# Mutating a minibinder against a DUF192 domain-containing protein

The target was a DUF192 domain-containing protein from a Flavobacteriaceae bacterium.

Target sequence: MMPLKNKILSFIVGLTALTSISCKQSGKTQLKPTKINRAFIHEGNLQLNSKGEQKSHEFFIEIADDDYQRATGLMDRQSMKDNQGMLFIFPTERPLNFYMKNTYIGLDLIFANDKAEIIHIHKYAKPLDLSSISSVFPAMYVFEVNAGLTDQLNIEIGDDFSFNYLDEK

Starting binder sequence: DEEEEALKKLLQGKIKDFKASAEILKRKGDEKYVPFIKEMEELIKKADENVGKNLEAAAEYIISLYALFYAYFFYLFGEFYPA

Computed backbone of the complex, before any changes:
Amino acid sequence: MMPLKNKILSFIVGLTALTSISCKQSGKTQLKPTKINRAFIHEGNLQLNSKGEQKSHEFFIEIADDDYQRATGLMDRQSMKDNQGMLFIFPTERPLNFYMKNTYIGLDLIFANDKAEIIHIHKYAKPLDLSSISSVFPAMYVFEVNAGLTDQLNIEIGDDFSFNYLDEK
Amino acid sequence: DEEEEALKKLLQGKIKDFKASAEILKRKGDEKYVPFIKEMEELIKKADENVGKNLEAAAEYIISLYALFYAYFFYLFGEFYPA
Repeated sequence: MMPLKNKILSFIVGLTALTSISCKQSGKTQLKPTKINRAFIHEGNLQLNSKGEQKSHEFFIEIADDDYQRATGLMDRQSMKDNQGMLFIFPTERPLNFYMKNTYIGLDLIFANDKAEIIHIHKYAKPLDLSSISSVFPAMYVFEVNAGLTDQLNIEIGDDFSFNYLDEK
Repeated sequence: DEEEEALKKLLQGKIKDFKASAEILKRKGDEKYVPFIKEMEELIKKADENVGKNLEAAAEYIISLYALFYAYFFYLFGEFYPA
């Protein structure tokens, strides 16, 4: 009996099944997939505060505050402006795990507690990287901006932000 | 030597960040994180004590912090979200 071989075979079968599912829609007319570029939707405003520089930085934001929006994130976007970002809002403060599945924009991920106080920053998340990005500590908010902006703006742990929805959600 | 100084600065930055995060978490007072905070502070202290003396040991304590975070998060919460 070779349980290690069975585990390896199960892993390989699982991987091939995933690839087979992803290929079932291919046809003769599609030699190269076309990237989908979903447009940015201005849903709110966010003020990101740098205590070190005693400055605030303004962003236009999309807000992911329901199950479907949080399950989508910035997937399939080709680019984002440096004054744009996405704010994830969770129902409770809890440790979170993210990944760059189907995400083509390099990002900084800013994790904040229920007071919008920054508790962890993951910098330079690589496009399409499936490795886990942990909040490290319990978070209720995740604010995503183009990779490198947290360094450029001198955003540090202990800084905070505020945000508002536009008149309509 | 130049590489050693760069590593020292990187580790000092991570130690500073972890100290700030630990203080934020402690102020929240959530009982379920008390054992985690205690282990975290111990590792931060050891990293800080070594970063000026034994850079390899300081790096190992920082790696142990990431291992602690990984084990704790998988135990409590297994949900993954696309960025």

All structures and changes in binding described here came from prediction, not from experiment.

## Design 1: K16R and F36L

Combining K16R in the binder's first helix with F36L in its second lowered the predicted affinity. The first mutation kept a positive charge, and the second replaced an aromatic ring with a smaller aliphatic group. Neither the starting binder nor this variant could be placed reliably on the target, so no contact could account for the loss. The starting sequence remained the working design.

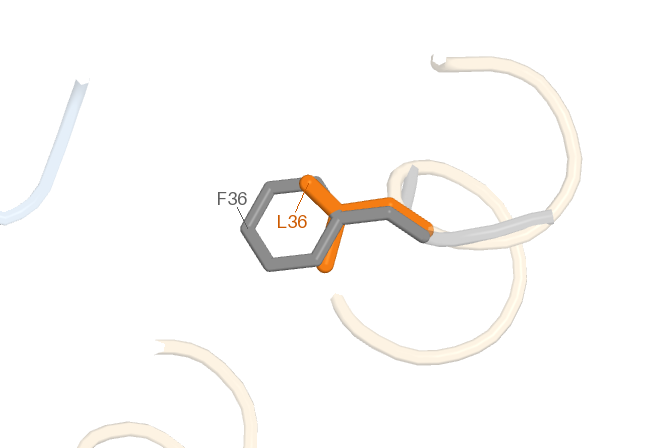
F36L, with the old binder laid onto the new pose, the old side chain in gray and the new in orange; target residues, blue in these close-ups, are too distant to appear here. In every panel, a dashed line is a polar contact in that particular model; the text counts only contacts that most of the models share.

## Design 2: L7F

The L7F mutation, in the first helix, was predicted to boost binding. With Leu7 the binder had no dependable position on the target, whereas Phe7 settled against the target's Ile8 and Phe11. These residues belong to a hydrophobic stretch near the target's N terminus, and a broad aromatic ring plausibly covered them better than leucine could. This variant became the working design.

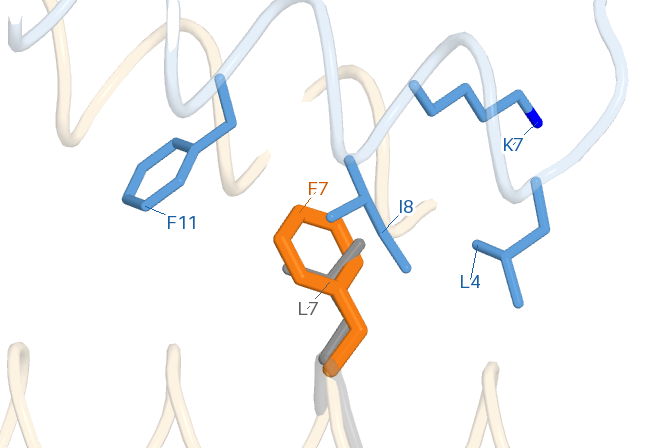
L7F, with the old binder laid onto the new pose, beside target residues Leu4, Lys7, Ile8 and Phe11.

## Design 3: A67I

Predicted affinity was essentially unchanged by A67I, in the third helix. Ala67 already touched the target's Leu18, and the larger isoleucine found no additional partner. Elsewhere, the binder's Phe77 gained contact with target Pro95, while the binder's Tyr75 lost its contacts with Pro95 and Val136, including a hydrogen bond to the Val136 backbone. The extra bulk seemed to be tolerated without being useful, and Ala67 was retained.

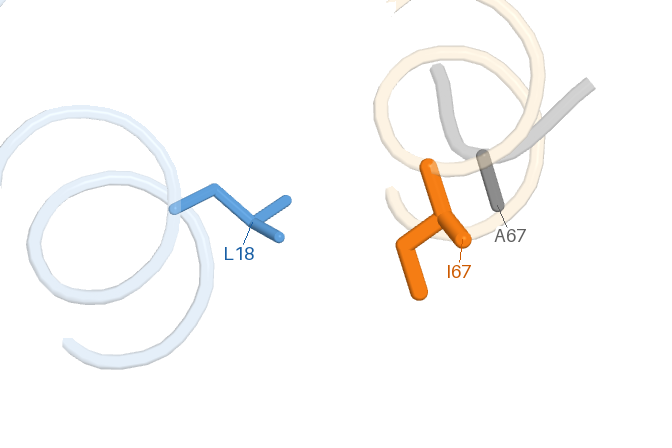
A67I next to the target's Leu18.

## Design 4: A59P and Y81F

Together, A59P in the third helix and Y81F in the binder's C-terminal strand made little difference to predicted binding. Pro59 lay against the target's Phe11, as alanine had. Phe81 preserved the contacts of Tyr81 with target Arg70, Phe90 and Phe98, along with its backbone hydrogen bonds to Asn97 and Tyr99. Those bonds do not involve the side chain, which may explain why the tyrosine hydroxyl was not missed. The binder's Phe80 lost contact with target Ser22. Neither mutation was kept.

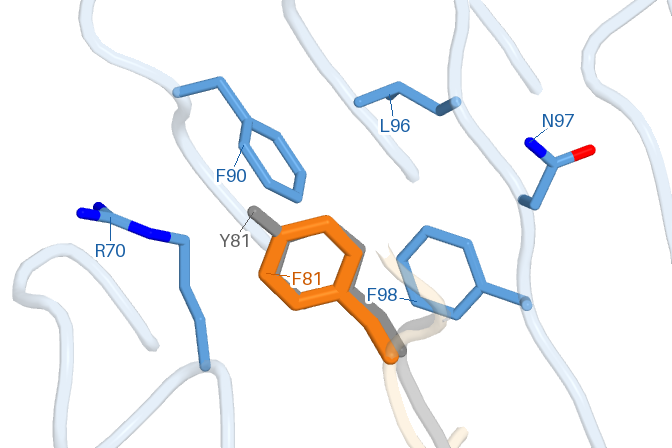
Y81F among target residues Arg70, Phe90, Leu96, Asn97 and Phe98.

## Design 5: Y70F and A83F

Predicted affinity increased when Y70F, in the third helix, was paired with A83F at the binder's C terminus. Phe70 kept the tyrosine's contacts with target Leu18 and Thr19 and also reached Ser22 and Ser134. Ala83 had formed backbone hydrogen bonds with target Leu74 and Tyr99. Phe83 instead bonded through its backbone to Ser26 and to the backbone of Asn97, and it rested against Phe90.

The binder also shifted on the target. Its Phe18 met target Phe137, its Tyr66 met Val136 and its Phe77 met Arg94, while its Tyr75 let go of Pro95 and Val136. Broader burial of aromatic surface was a reasonable explanation for the gain, although the two mutations could not be credited separately. Both entered the working design.

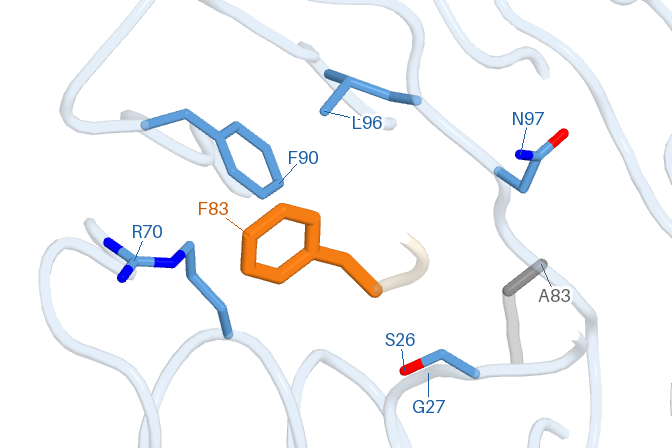
A83F, with the old binder laid onto the new pose, near target residues Ser26, Gly27, Arg70, Phe90, Leu96 and Asn97.

## Design 6: F80S

On its own, F80S left predicted affinity about where it had been. Phe80, in the binder's strand, had leaned on target Ser22 and Pro95, whereas the small, polar serine only grazed Asn97. The neighboring binder residues Glu79 and Pro82 also lost contact with target Lys24 and Ser26, respectively. Evidently these contacts contributed little overall. The working design kept Phe80.

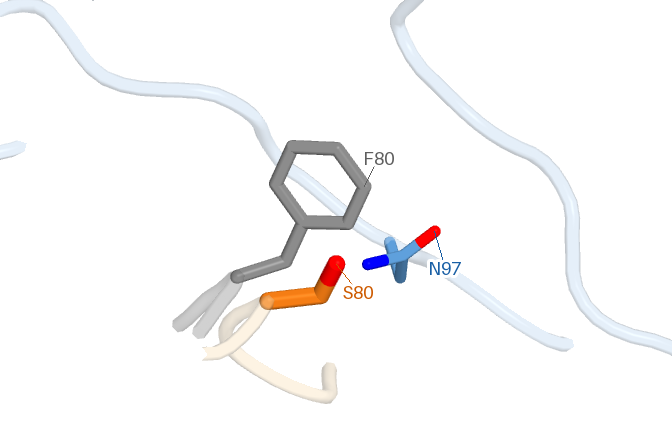
F80S, with the old binder laid onto the new pose, near the target's Asn97.

## Design 7: F77S

A predicted loss followed F77S, in the third helix. Phe77 had covered the target's Arg94, Pro95 and Pro138, and Ser77 made no lasting contact at all. Proline rings and the aliphatic part of arginine are good partners for an aromatic face, and serine was probably too short and polar to substitute. The binder's Phe73 also came away from target Phe137, its Phe80 from Ser22 and its Pro82 from Ser26. The same substitution that had been harmless at position 80 was thus costly here, and Phe77 stayed.

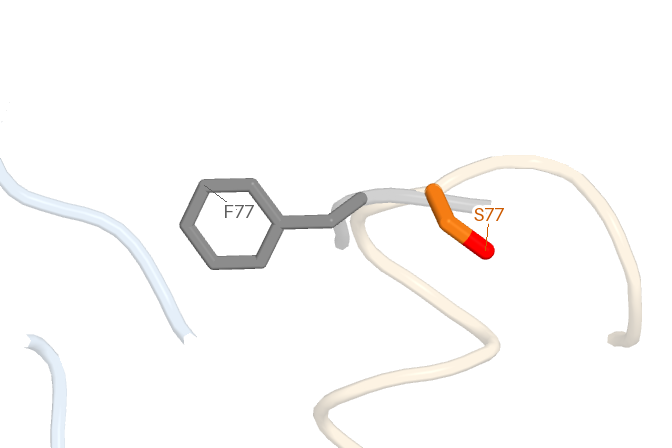
F77S, with the old binder laid onto the new pose and no target residue near enough to be drawn.

## Design 8: A20D

Predicted affinity fell sharply with A20D, in the first helix. Ala20 had sat against the target's Ile157, but with aspartate there the binder no longer had a reliable placement. A carboxylate pressed against a hydrocarbon side chain gives up water without gaining a polar partner, which was a likely cause. The target's adjacent Glu156 may have added charge repulsion. The mutation was discarded.

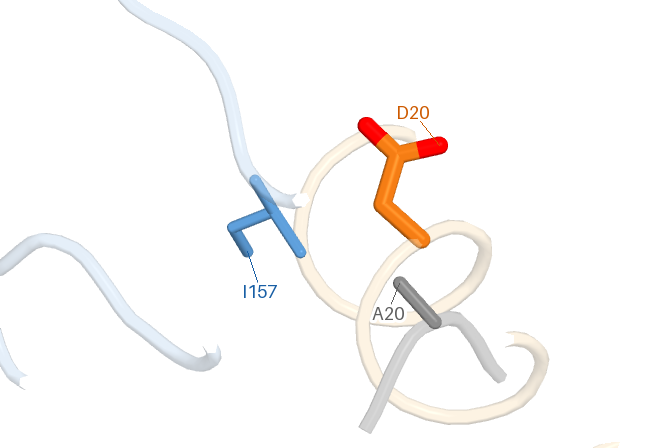
A20D beside the target's Ile157.

## Design 9: E4V and K14P

The first-helix pair E4V and K14P was predicted to diminish binding greatly. Glu4 had touched target Leu4, and Lys14 had lain along target Phe11, but the variant could not be positioned with any certainty. Proline lacks the amide hydrogen needed for helical hydrogen bonding, so Pro14 may have disrupted the helix. That remained an inference, since E4V was present as well. The working design was left as it stood.

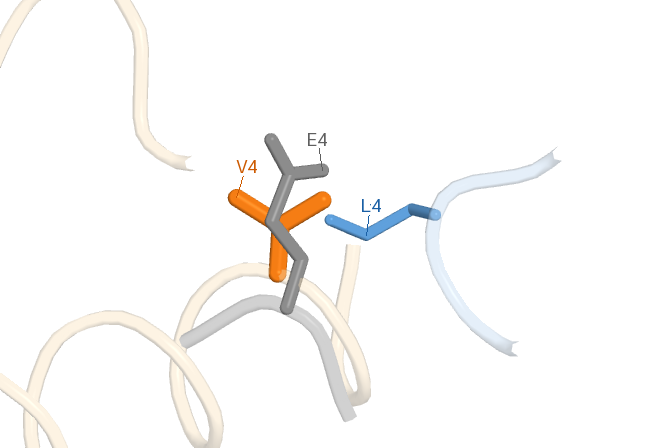
E4V, with the variant laid onto the earlier design's pose, beside the target's Leu4.

## Design 10: F74M

Exchanging the third helix's Phe74 for methionine had no appreciable effect on predicted affinity. Neither side chain held a persistent contact with the target, and both are large and hydrophobic, which may be why they were interchangeable. The binder's Phe70 traded target Leu18 and Thr19 for Ile21, and its Phe18 lost contact with Phe137. F74M was not adopted.

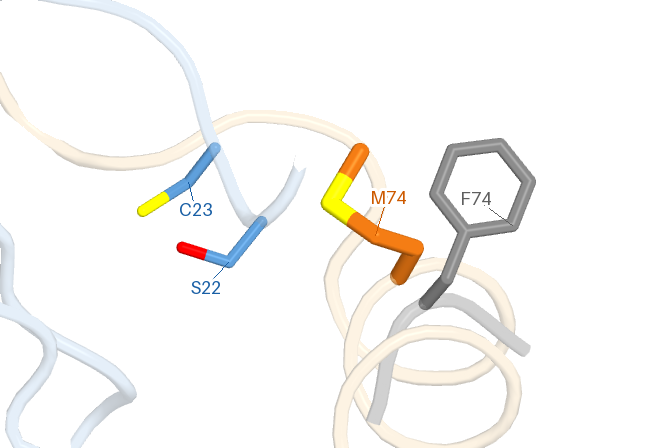
F74M near target residues Ser22 and Cys23.

## Design 11: F69A

Trimming the third helix with F69A produced a large predicted gain. Phe69 had pressed against the target's Phe137, while Ala69 only brushed Val136. Other contacts disappeared too: binder Lys14 with target Phe11, Phe80 with Ser22, and Pro82 with Ser26.

These losses did not explain the improvement. One possibility was that the ring had crowded the target's loop at Val136 and Phe137, and that removing it let the surrounding binder residues fit more comfortably. A side chain can touch a target and still be in the way. Ala69 became part of the working design.

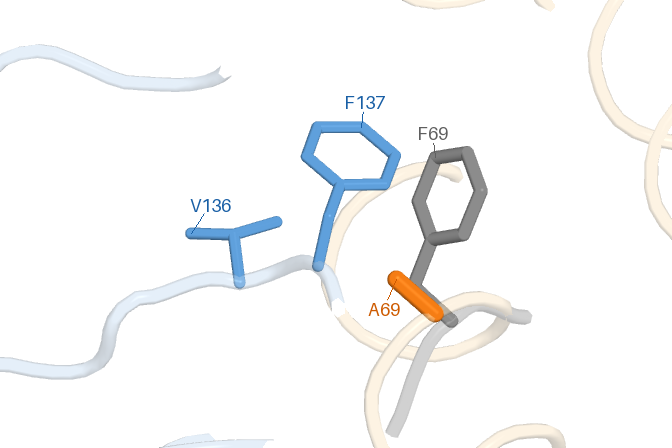
F69A facing target residues Val136 and Phe137.

## Design 12: R27K and F36L

Predicted binding held roughly steady when R27K, in the first helix, was combined with F36L, in the second. Arg27 had formed a salt bridge with the target's Glu117, and Phe36 had touched Phe137. Neither of the shorter replacements kept a stable contact. Both interactions therefore appeared dispensable, perhaps because an exposed salt bridge competes with water and because other binder residues still covered Phe137. Arg27 and Phe36 were retained.

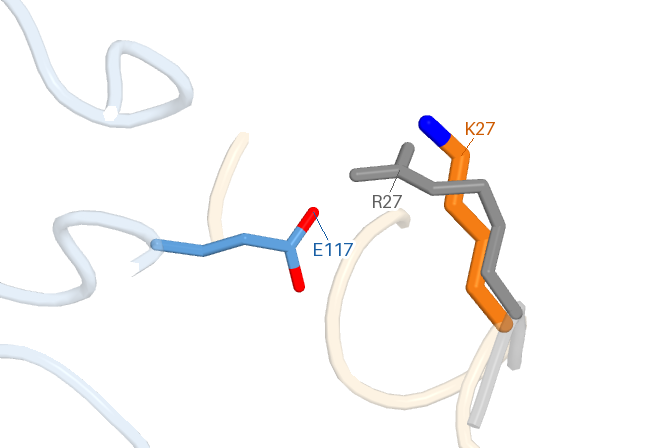
R27K near the target's Glu117.

## Design 13: F80S and P82I

Predicted affinity was higher with F80S and P82I together in the binder's strand. Phe80 had contacted target Cys23 and Pro95, and Ser80 only skimmed these and nearby residues. Pro82 had scarcely reached target Ser26, but Ile82 nestled against Cys23 and Tyr99 and formed a backbone hydrogen bond with Lys24. The binder's Ala59 lost contact with target Phe11.

Isoleucine favors extended strands and, unlike proline, can donate a backbone hydrogen bond. Because F80S alone had been neutral, P82I was the likelier source of the gain. However, that comparison preceded F69A, and P82I was never tested alone. Both mutations were carried forward.

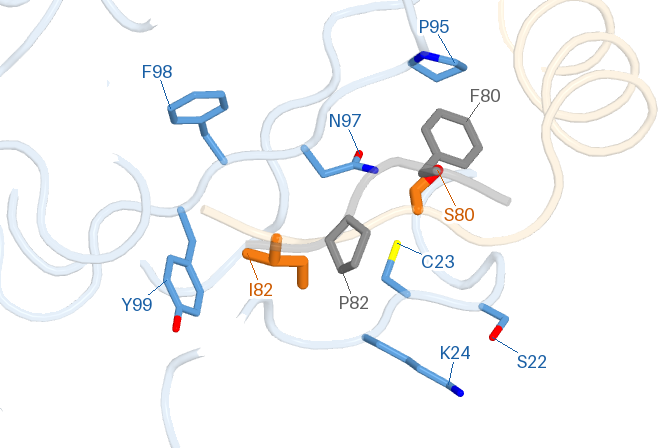
F80S and P82I among target residues Ser22, Cys23, Lys24, Pro95, Asn97, Phe98 and Tyr99.

## Design 14: I63S and F70T

The third-helix mutations I63S and F70T brought neither a clear predicted gain nor a clear loss. Ile63 had no consistent target partner, and Ser63 came only lightly against target Phe11, Leu15 and Leu18. Thr70 gave up the phenylalanine's contact with target Ser134 and just reached Leu18 and Ile21. Meanwhile, binder Glu4 gained contact with target Leu4, Ala59 with Phe11, and Phe73 with Val136. A ring at position 70 seemed unnecessary in this setting, but the pair offered no advantage and was set aside.

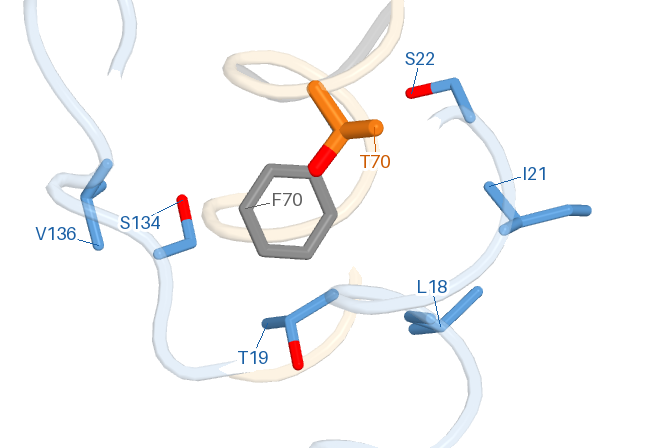
F70T with target residues Leu18, Thr19, Ile21, Ser22, Ser134 and Val136.

## Design 15: L11R and A67M

Predicted affinity decreased greatly with L11R in the first helix and A67M in the third. Neither position was in regular contact with the target before or after. The binder nevertheless shifted, and its C terminus loosened: Tyr81 lost its backbone hydrogen bond with target Asn97, Ile82 left Tyr99, and Phe83 left Arg70.

The effect was presumably indirect. A charge replacing leucine could have disturbed the packing of the binder's own helices, and isoleucine had earlier been tolerated at position 67, although methionine might behave differently. Neither mutation could be blamed alone, and both were dropped.

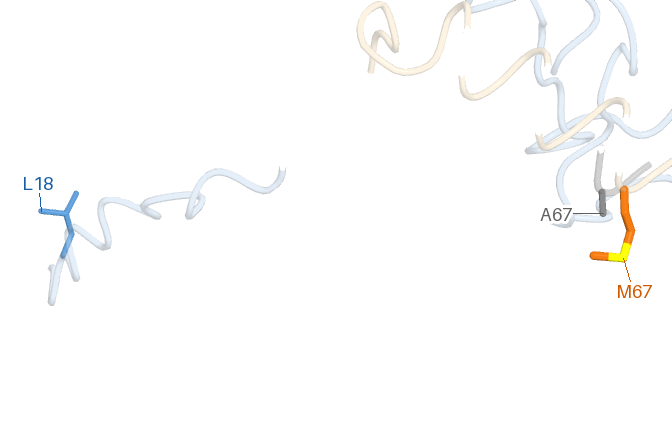
A67M near the target's Leu18.

## Design 16: A69V

A large predicted loss came from A69V, in the third helix. Where alanine had only brushed target Val136, valine made fuller contact with both Val136 and Phe137. Binder Glu4, Ala59 and Phe70 gained contacts with target Leu4, Phe11 and Thr19, respectively, but binder Phe36 lost its hold on Phe137.

Both valine and phenylalanine had now fared far worse than alanine here, which suggested that the site had room for little more than a methyl group. Valine's branched side chain is also less suited to a helix. Ala69 was kept.

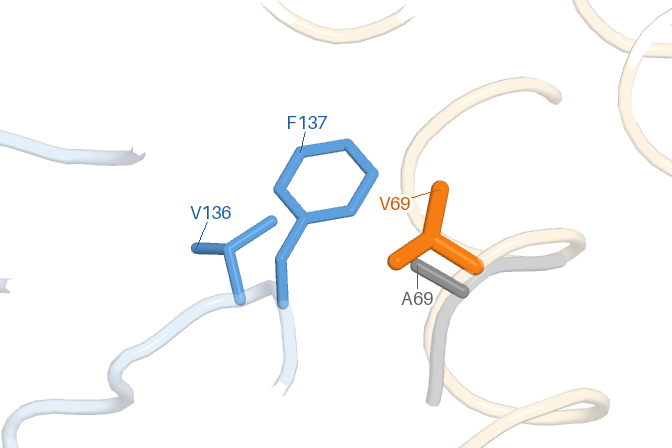
A69V facing target residues Val136 and Phe137.

## The final design

Design 13 was the best overall. It carried L7F, F69A, Y70F, F80S, P82I and A83F. Its predicted affinity was far higher than that of the starting binder, and its interface was modelled with confidence.

Final binder sequence: DEEEEAFKKLLQGKIKDFKASAEILKRKGDEKYVPFIKEMEELIKKADENVGKNLEAAAEYIISLYALAFAYFFYLFGESYIF

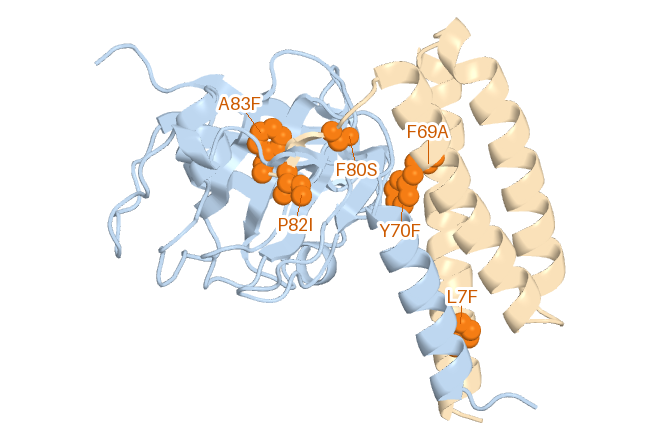
The final complex, with the target in pale blue, the binder in pale orange and the side chains that differ from the start as orange spheres.

## What the target wants from a binder

The predictions favored hydrophobic coverage of the target's loops around Pro95 and Phe137. The binder's Phe18, Leu25, Phe36, Met40 and Phe73 surrounded Phe137, and its Tyr66 met Val136. Binder Phe77 spanned Arg94, Pro95 and Pro138, a site where an aromatic ring was preferred to serine. Binder position 69 did best with alanine, even though larger residues touched the target more.

Along the first helix, the predictions favored small, nonpolar Ala20 against target Ile157. Nearby, binder Ser21 hydrogen-bonded to the backbone of target Ile119, and Ile24 lay against that residue. Binder Lys16, Arg27 and Lys28 formed salt bridges with target Glu156, Glu117, and Glu93 and Asp114, respectively, although the Arg27 bridge appeared optional. Phe7 helped early but was not among the final contacts.

At the C terminus, the favored arrangement was an extended segment bonded to the target's backbone at Lys24, Asn97 and Tyr99. Binder Ile82 lay against Cys23 and Tyr99, and Phe83 against Arg70, Phe90 and Phe98. Binder positions 70, 74 and 80 were more forgiving.

The changes to avoid, according to the predictions, were a negative charge at binder position 20, added bulk at 69 and removal of the ring at 77. Proline within the first helix and a charge at position 11 were also suspect, though each was seen only alongside another mutation.